The starting design was an 85-residue minibinder that lay against its target, an Ead/Ea22-like family protein from Enterobacteriaceae, mainly through its first two helices.

The target sequence: MTEKEQRTALRDEAAALLEQAEALLTELTDGYTEEKDGTFSACHPHNGFASVIRQISSLRKPLARAKV

The starting binder: SRKERLIRFFKTVLKAYEELFQLGEYKALNELYNAARELAKSQRTIDSKFVKLAKIFEKYDETQGENSPEDQLEALKELLEILEQ

A model of the two together, with the target as the first chain:
């Protein structure tokens, strides 16, 4: 496997991991919002989950442009 | 559980961090570290059992500039060690 092929695979794996991290955090957020009707407010602005999800999501464009 | 989901999240983040480090994507590294730090610090306000997570970053935040990639990696590893206790 060439160095370019190795770096391309690494870039693609990193992008997939970021997508997975975003999904895991969204899953945590959904658990909180599901309780809102009786007990829960995980999406409350002070929790910071939405901001962190956006930060992770914003990494994918620069990564797609990474030199291999 | 919430603890288990947080462990999976931070394991995924750590692996992504290590791969971005190998790629030399240092701006992405710093952004990923800051997102992880922000999440870890927010958990203190949700559940007092997670006070230790926020305290990890206090010693790294004492620098007057950005932490090195090596320091950020160590902070993320320490975070996982505490979560897995």
């Amino acid at each position: 496997m060439t160095e370019k092929e190795q770096r391309t695979a690494l870039r693609d794996e990193a992008a997939a991991l970021l997508e997975q991290a975003e999904a895991l955090l969204t899953e945590l957020t959904d658990g909180y919002t599901e309780e809102k009707d009786g007990t829960f407010s995980a999406c409350h602005p002070h929790n910071g989950f939405a901001s962190v999800i956006r930060q992770i999501s914003s990494l994918r464009k620069p990564l797609a442009r990474a030199k291999v | 559980s919430r603890k288990e989901r947080l462990i999976r999240f931070f394991k995924t983040v750590l692996k992504a961090y290590e791969e971005l480090f190998q790629l030399g994507e240092y701006k992405a590294l710093n952004e990923l570290y800051n997102a992880a730090r922000e999440l870890a610090k927010s958990q203190r306000t949700i559940d007092s059992k997670f006070v230790k997570l926020a305290k990890i970053f206090e010693k790294y935040d004492e620098t007057q500039g950005e932490n090195s990639p090596e320091d950020q990696l160590e902070a993320l590893k320490e975070l996982l060690e505490i979560l897995e206790q």

The binder's first helix ran along the target from R7 to L28, with binder F9 nestled among target A21, L24, L25 and I56. The second helix crossed target F49, V52, Q55 and L59, and the binder's L32 and L39 reached over to target L18 and L25, respectively. All structures and effects on binding described here were a computer's predictions, plausible perhaps, but never measured. Each mutant was compared with the template, meaning the best design up to that point, and mutations always refer to the binder.

We begin with L23E, which was disfavored by the calculation. Near the end of the first helix, the leucine had rested against target R7, L10 and R11, with a backbone hydrogen bond to R7. Glutamate kept those neighbors and formed a salt bridge with R11, but the hydrogen bond disappeared, as did several contacts along the helix, including the salt bridge from binder K15 to target E13. The new charge pair apparently did not repay those losses.

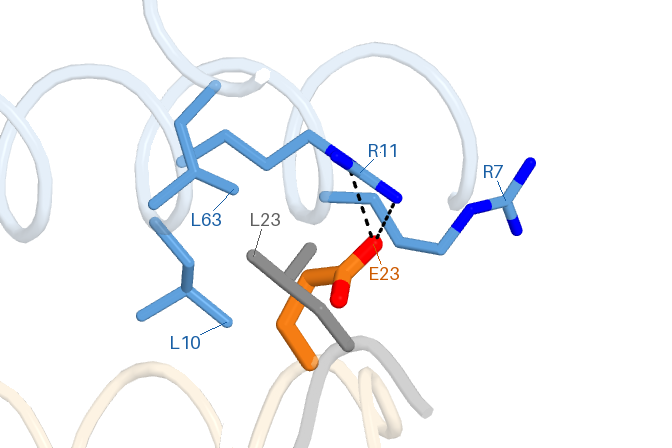
L23E beside target R7, L10 and R11, with the old side chain in gray, the new one in orange and target residues in blue. Dashes in these pictures mark polar contacts in a single prediction; only those that persist from model to model count as bonds in the text.

The double mutant L32Y/Q43I was inferior by the score. In the second helix, tyrosine retained the leucine's contacts with target L18 and L59 and added I56, while isoleucine in the following loop met target F49 just as glutamine had. Elsewhere, binder E38 lost its hydrogen bond to target Q55 and binder K15 its salt bridge. The larger ring may have shifted the helices, though the two mutations could not be judged separately.

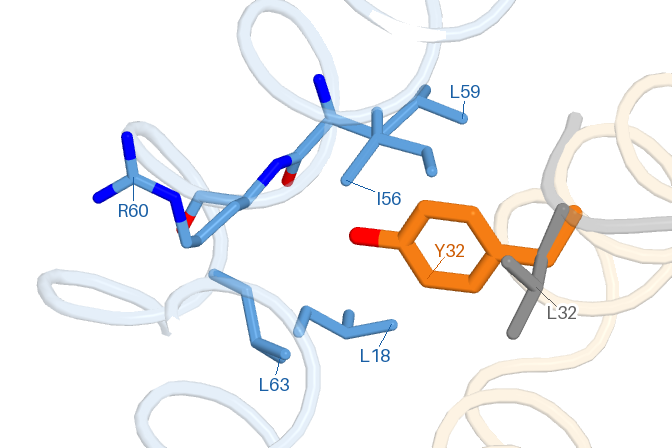
L32Y with target L18, I56 and L59 around it.

E38A was predicted to be harmless. This glutamate in the second helix had leaned on target V52 and hydrogen-bonded to Q55, whereas alanine only grazed V52. The hydrogen bond seemed to be worth little, as is common where water can compete for both partners. With nothing gained, the template stayed as it was.

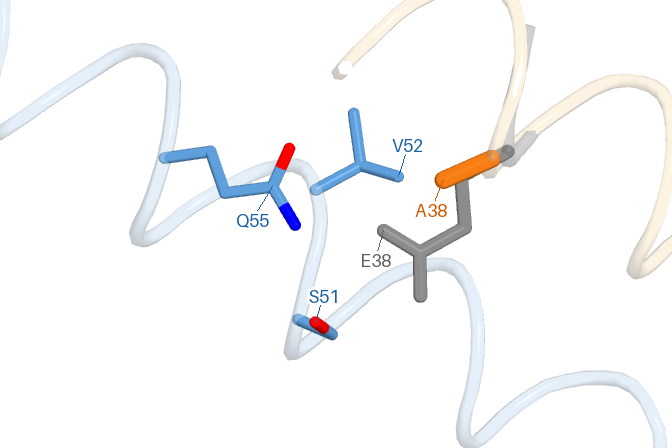
E38A opposite target S51, V52 and Q55.

For A28I, the predicted effect was positive. The alanine, early in the second helix, had scarcely reached target L59. Isoleucine settled against L59, P62 and L63, and binder E38 picked up a hydrogen bond to target S51. Most likely the larger nonpolar side chain covered a hydrophobic patch that alanine had left open. This mutant became the template.

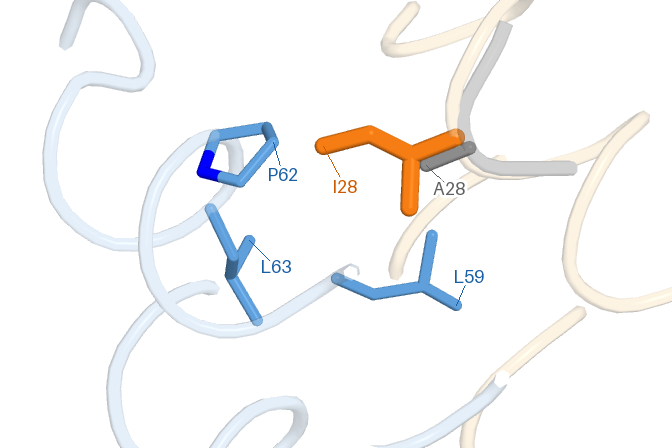
A28I facing target L59, P62 and L63.

I28L/Q43K was favored by the calculation over that new template. Leucine held on to target P62 and L63 but gave up L59, and the lysine in the loop had no lasting partner where glutamine had touched target F49. Binder L20 also lost touch with target A14. These contacts did not explain the gain. Leucine generally suits a helix better than isoleucine, but neither mutation was tested alone. Both were carried forward.

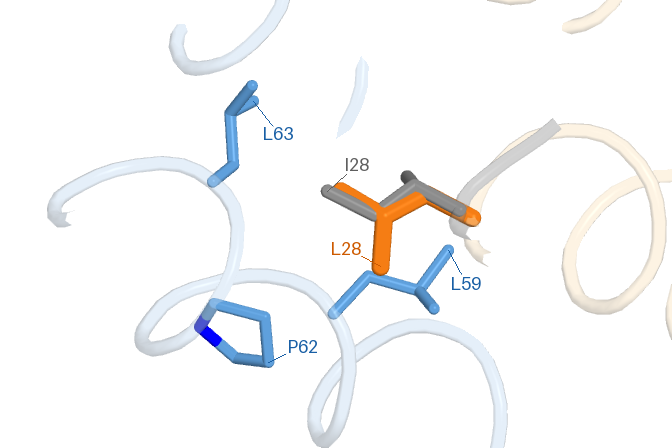
I28L, from I28L/Q43K, next to target L59, P62 and L63.

R44K made no appreciable difference to the score. In the loop after the second helix, arginine had lain against target N47, and lysine lay against target Y32 and F49 instead. Either long, positively charged side chain seemed able to find a resting place here, and the template kept its arginine.

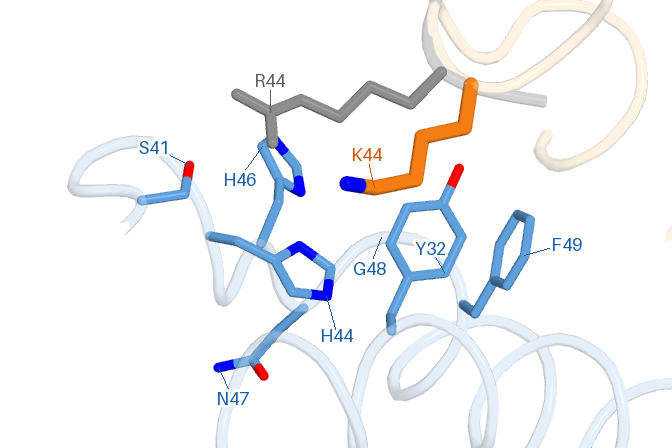
R44K near target Y32, N47 and F49.

The pair R5L/L20M was also neutral in the calculation. At the start of the first helix, leucine kept the arginine's contact with target L28 and added E27. Further along, methionine only brushed target A14, L18 and L63, where leucine had sat firmly against L63. Both mutations may have been tolerated, or a small gain may have offset a small loss. Neither was kept.

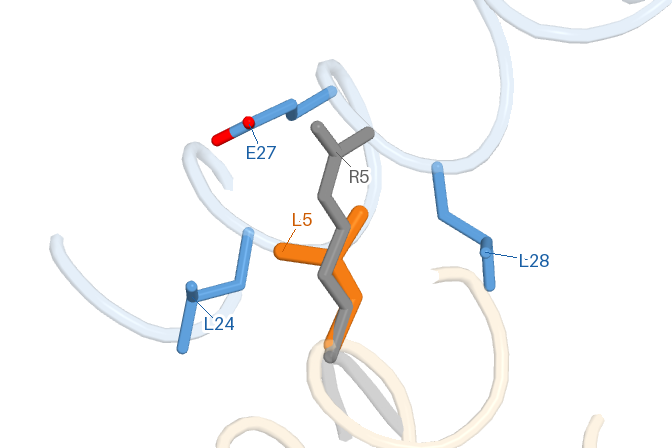
R5L alongside target L24, E27 and L28.

L23R/E38M was predicted to be severely harmful. The model could no longer place the binder with confidence, so there were no new contacts to interpret. In the template, binder L23 had met target R7, L10 and R11, and binder E38 had hydrogen-bonded to target S51 and Q55. Since alanine had been tolerated at 38, one suspicion was repulsion between the new arginine and the target's two, but the methionine could not be cleared.

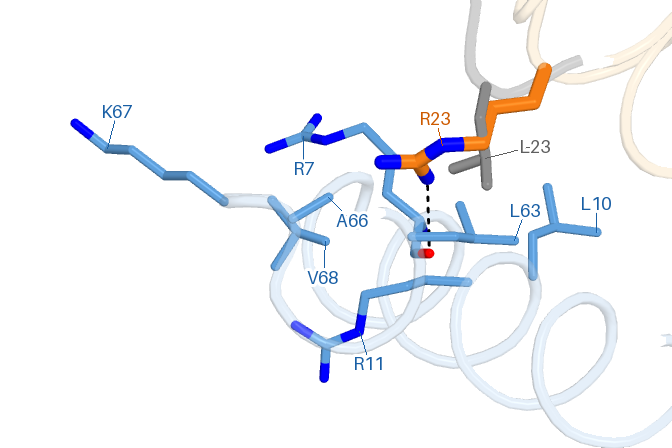
L23R in the neighborhood of target R7, L10 and R11.

With R5E/E19A, the predicted effect was negligible. Glutamate at position 5 still touched target L28, despite the reversed charge. Midway along the first helix, binder E19 had contacted target L10 and hydrogen-bonded to the backbone of A14, while sitting close to the like charge of E13. Alanine simply nestled against L10 and A14, and binder A16 lost its contact with target L17. Relief from repulsion may have balanced the lost interactions, and the template was unchanged.

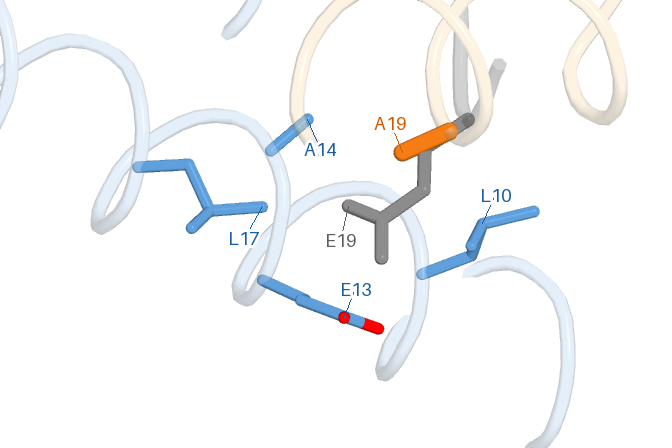
E19A, from R5E/E19A, with target L10, E13, A14 and L17.

E19R/L32F was strongly disfavored by the calculation. Arginine turned the like-charge encounter with target E13 into a salt bridge and touched L10, A14 and L17, although the backbone hydrogen bond was gone. Phenylalanine, like the earlier tyrosine, added target I56 to L18 and L59. Yet binder E38 lost its hold on target S51, V52 and Q55. That pattern suggested a ring at 32 levering the second helix away, though the arginine may have shared the blame.

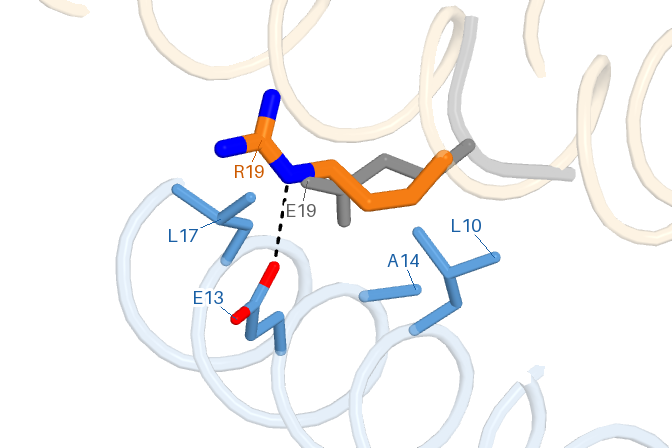
E19R across from target L10, E13, A14 and L17.

R2M came out level with the template. At the very beginning of the first helix, methionine touched target L28 and Y32 just as arginine had, and binder K43 came to rest on target F49. A long side chain seemed to serve here with or without a charge. The mutation was not retained.

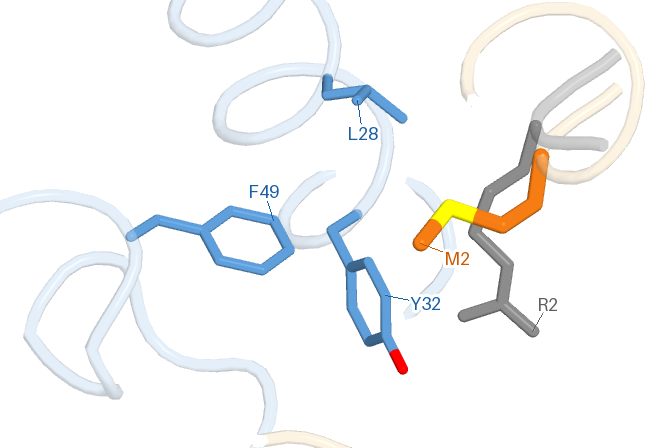
R2M close to target L28, Y32 and F49.

L32I, by itself, was predicted to be harmful. Isoleucine contacted the same target residues as leucine, L18 and L59, while binder L20 slipped from target L63 toward A14. Because the two side chains are equal in size, shape was the likely issue: branching next to the backbone may have fitted this spot, or the helix itself, less well.

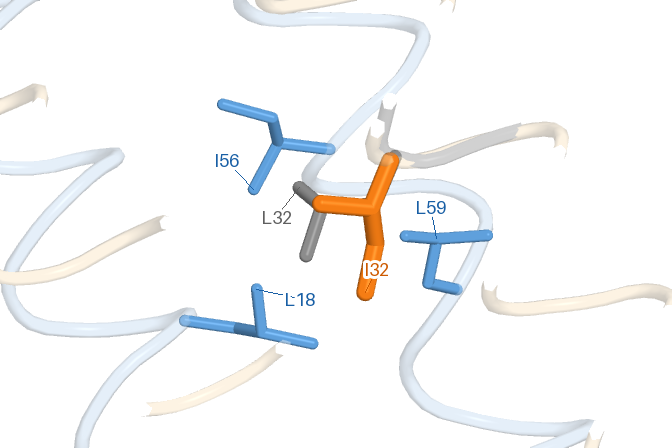
L32I against target L18, I56 and L59.

Combining two familiar mutations as R2M/E19A was neither favored nor disfavored. Methionine added target G31 to L28 and Y32, and alanine again traded the glutamate's polar interactions for simple contact with target L10 and A14. Binder K43 reached target F49 and binder D47 hydrogen-bonded to target Y32, while binder A16 again let go of target L17. The extra contacts brought no net benefit, so the template stood.

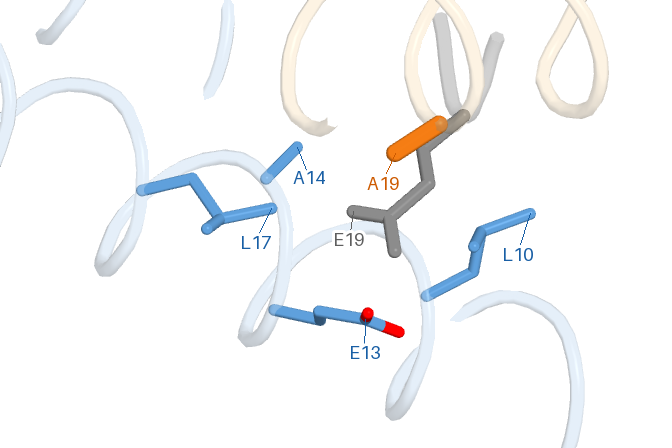
E19A, from R2M/E19A, beside target L10, E13, A14 and L17.

F9Y/A16E was far inferior by the score, and no reliable arrangement of the complex emerged. Both positions lay on the first helix's contact face, F9 among target A21, L24, L25 and I56, and A16 against target L17 and L18. Tyrosine would bring a hydroxyl into a nonpolar pocket, and glutamate would bring bulk and charge up against two leucines. Either could plausibly have disrupted the interface.

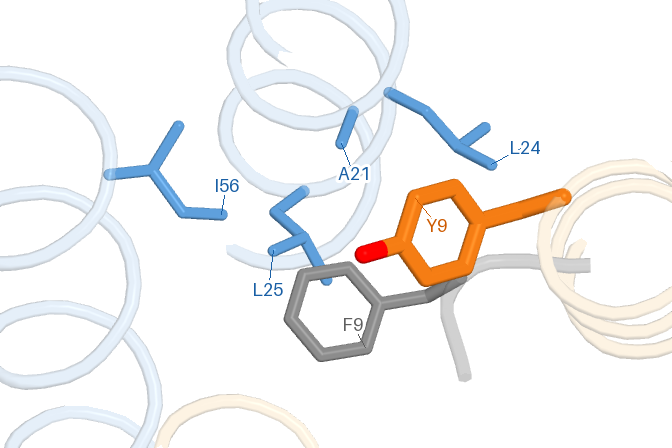
F9Y amid target A21, L24, L25 and I56.

The predicted effect of L20F was negative. Leucine in the first helix had contacted target L63, and phenylalanine extended to A14 and L18 as well. However, binder A16 and L32 both lost target L18, and binder R2 lost target Y32. The rigid ring seemed to gain its contacts by displacing its neighbors, which the more flexible methionine had perhaps avoided.

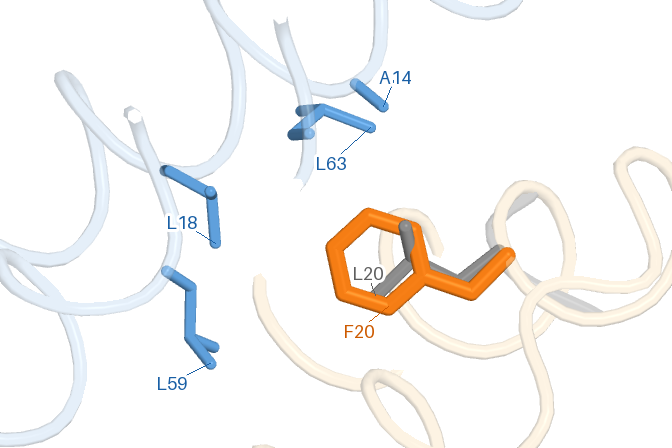
L20F among target A14, L18, L59 and L63.

The calculation disfavored L28Y/E38D. Tyrosine kept target L63 but lost P62, and the shorter aspartate kept the hydrogen bond to target Q55 but lost S51 and V52. Binder E25 also parted from target A66. Given the earlier tolerance of alanine at 38, a poorly fitting ring at 28 was the likelier cause, though this remained an inference.

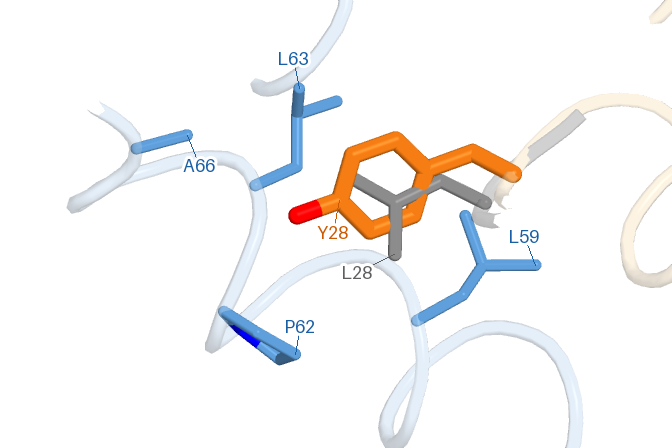
L28Y by target L59, P62, L63 and A66.

E81R left the score essentially unchanged. The position lay in the binder's fourth helix, where neither glutamate nor arginine made any persistent contact with the target. A charge reversal away from the interface presumably had little to act on, and it was not adopted.

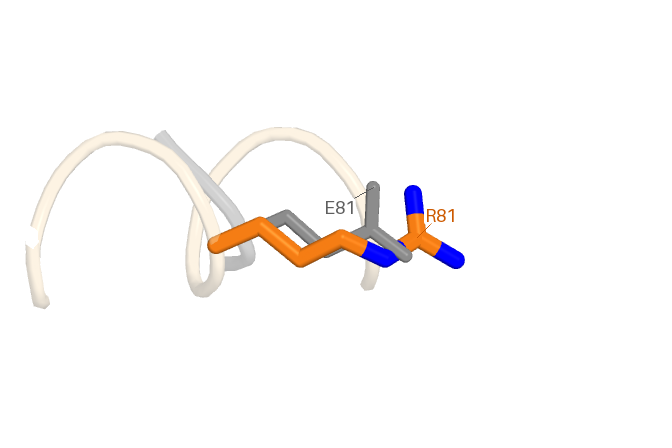
E81R, with no target residue near enough to be drawn.

The best design overall was therefore the template produced by A28I and then I28L/Q43K, differing from the start by A28L/Q43K. It was far superior to the starting design by the score, and its interface was predicted with confidence.

Its sequence: SRKERLIRFFKTVLKAYEELFQLGEYKLLNELYNAARELAKSKRTIDSKFVKLAKIFEKYDETQGENSPEDQLEALKELLEILEQ

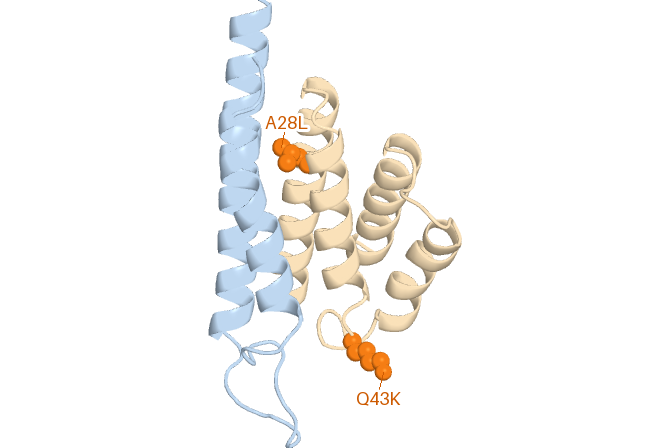
The whole final complex, with the target in pale blue, the binder in pale orange and the side chains that differ from the start as orange spheres.

Taken together, the predictions favored a closely fitted nonpolar face on two helices. The clearest gain from a single mutation came from covering target L59, P62 and L63 with a larger aliphatic side chain at binder position 28, and the best design had leucine there, together with lysine at 43. Leucine was also preferred at binder 32, against target L18 and L59, at 23, against target R7, L10 and R11, and over phenylalanine at 20, against target L63. Binder F9 and A16 appeared worth preserving as a nonpolar ring and a small side chain, although they were changed only together. Binder T12 and L39 also lined the interface but went untested.

There was more freedom at binder positions 2, 5, 44 and 81, and alanine was tolerated at 19 and 38. The predictions argued against isoleucine at 32 and against mutants with aromatic rings at 20, 28 or 32, or charges at 16 or 23, though several of those were seen only in pairs. Neither mutant that gained a salt bridge at its mutated position was favored. What the calculation seemed to reward was filling open hydrophobic surface without disturbing the contacts already in place.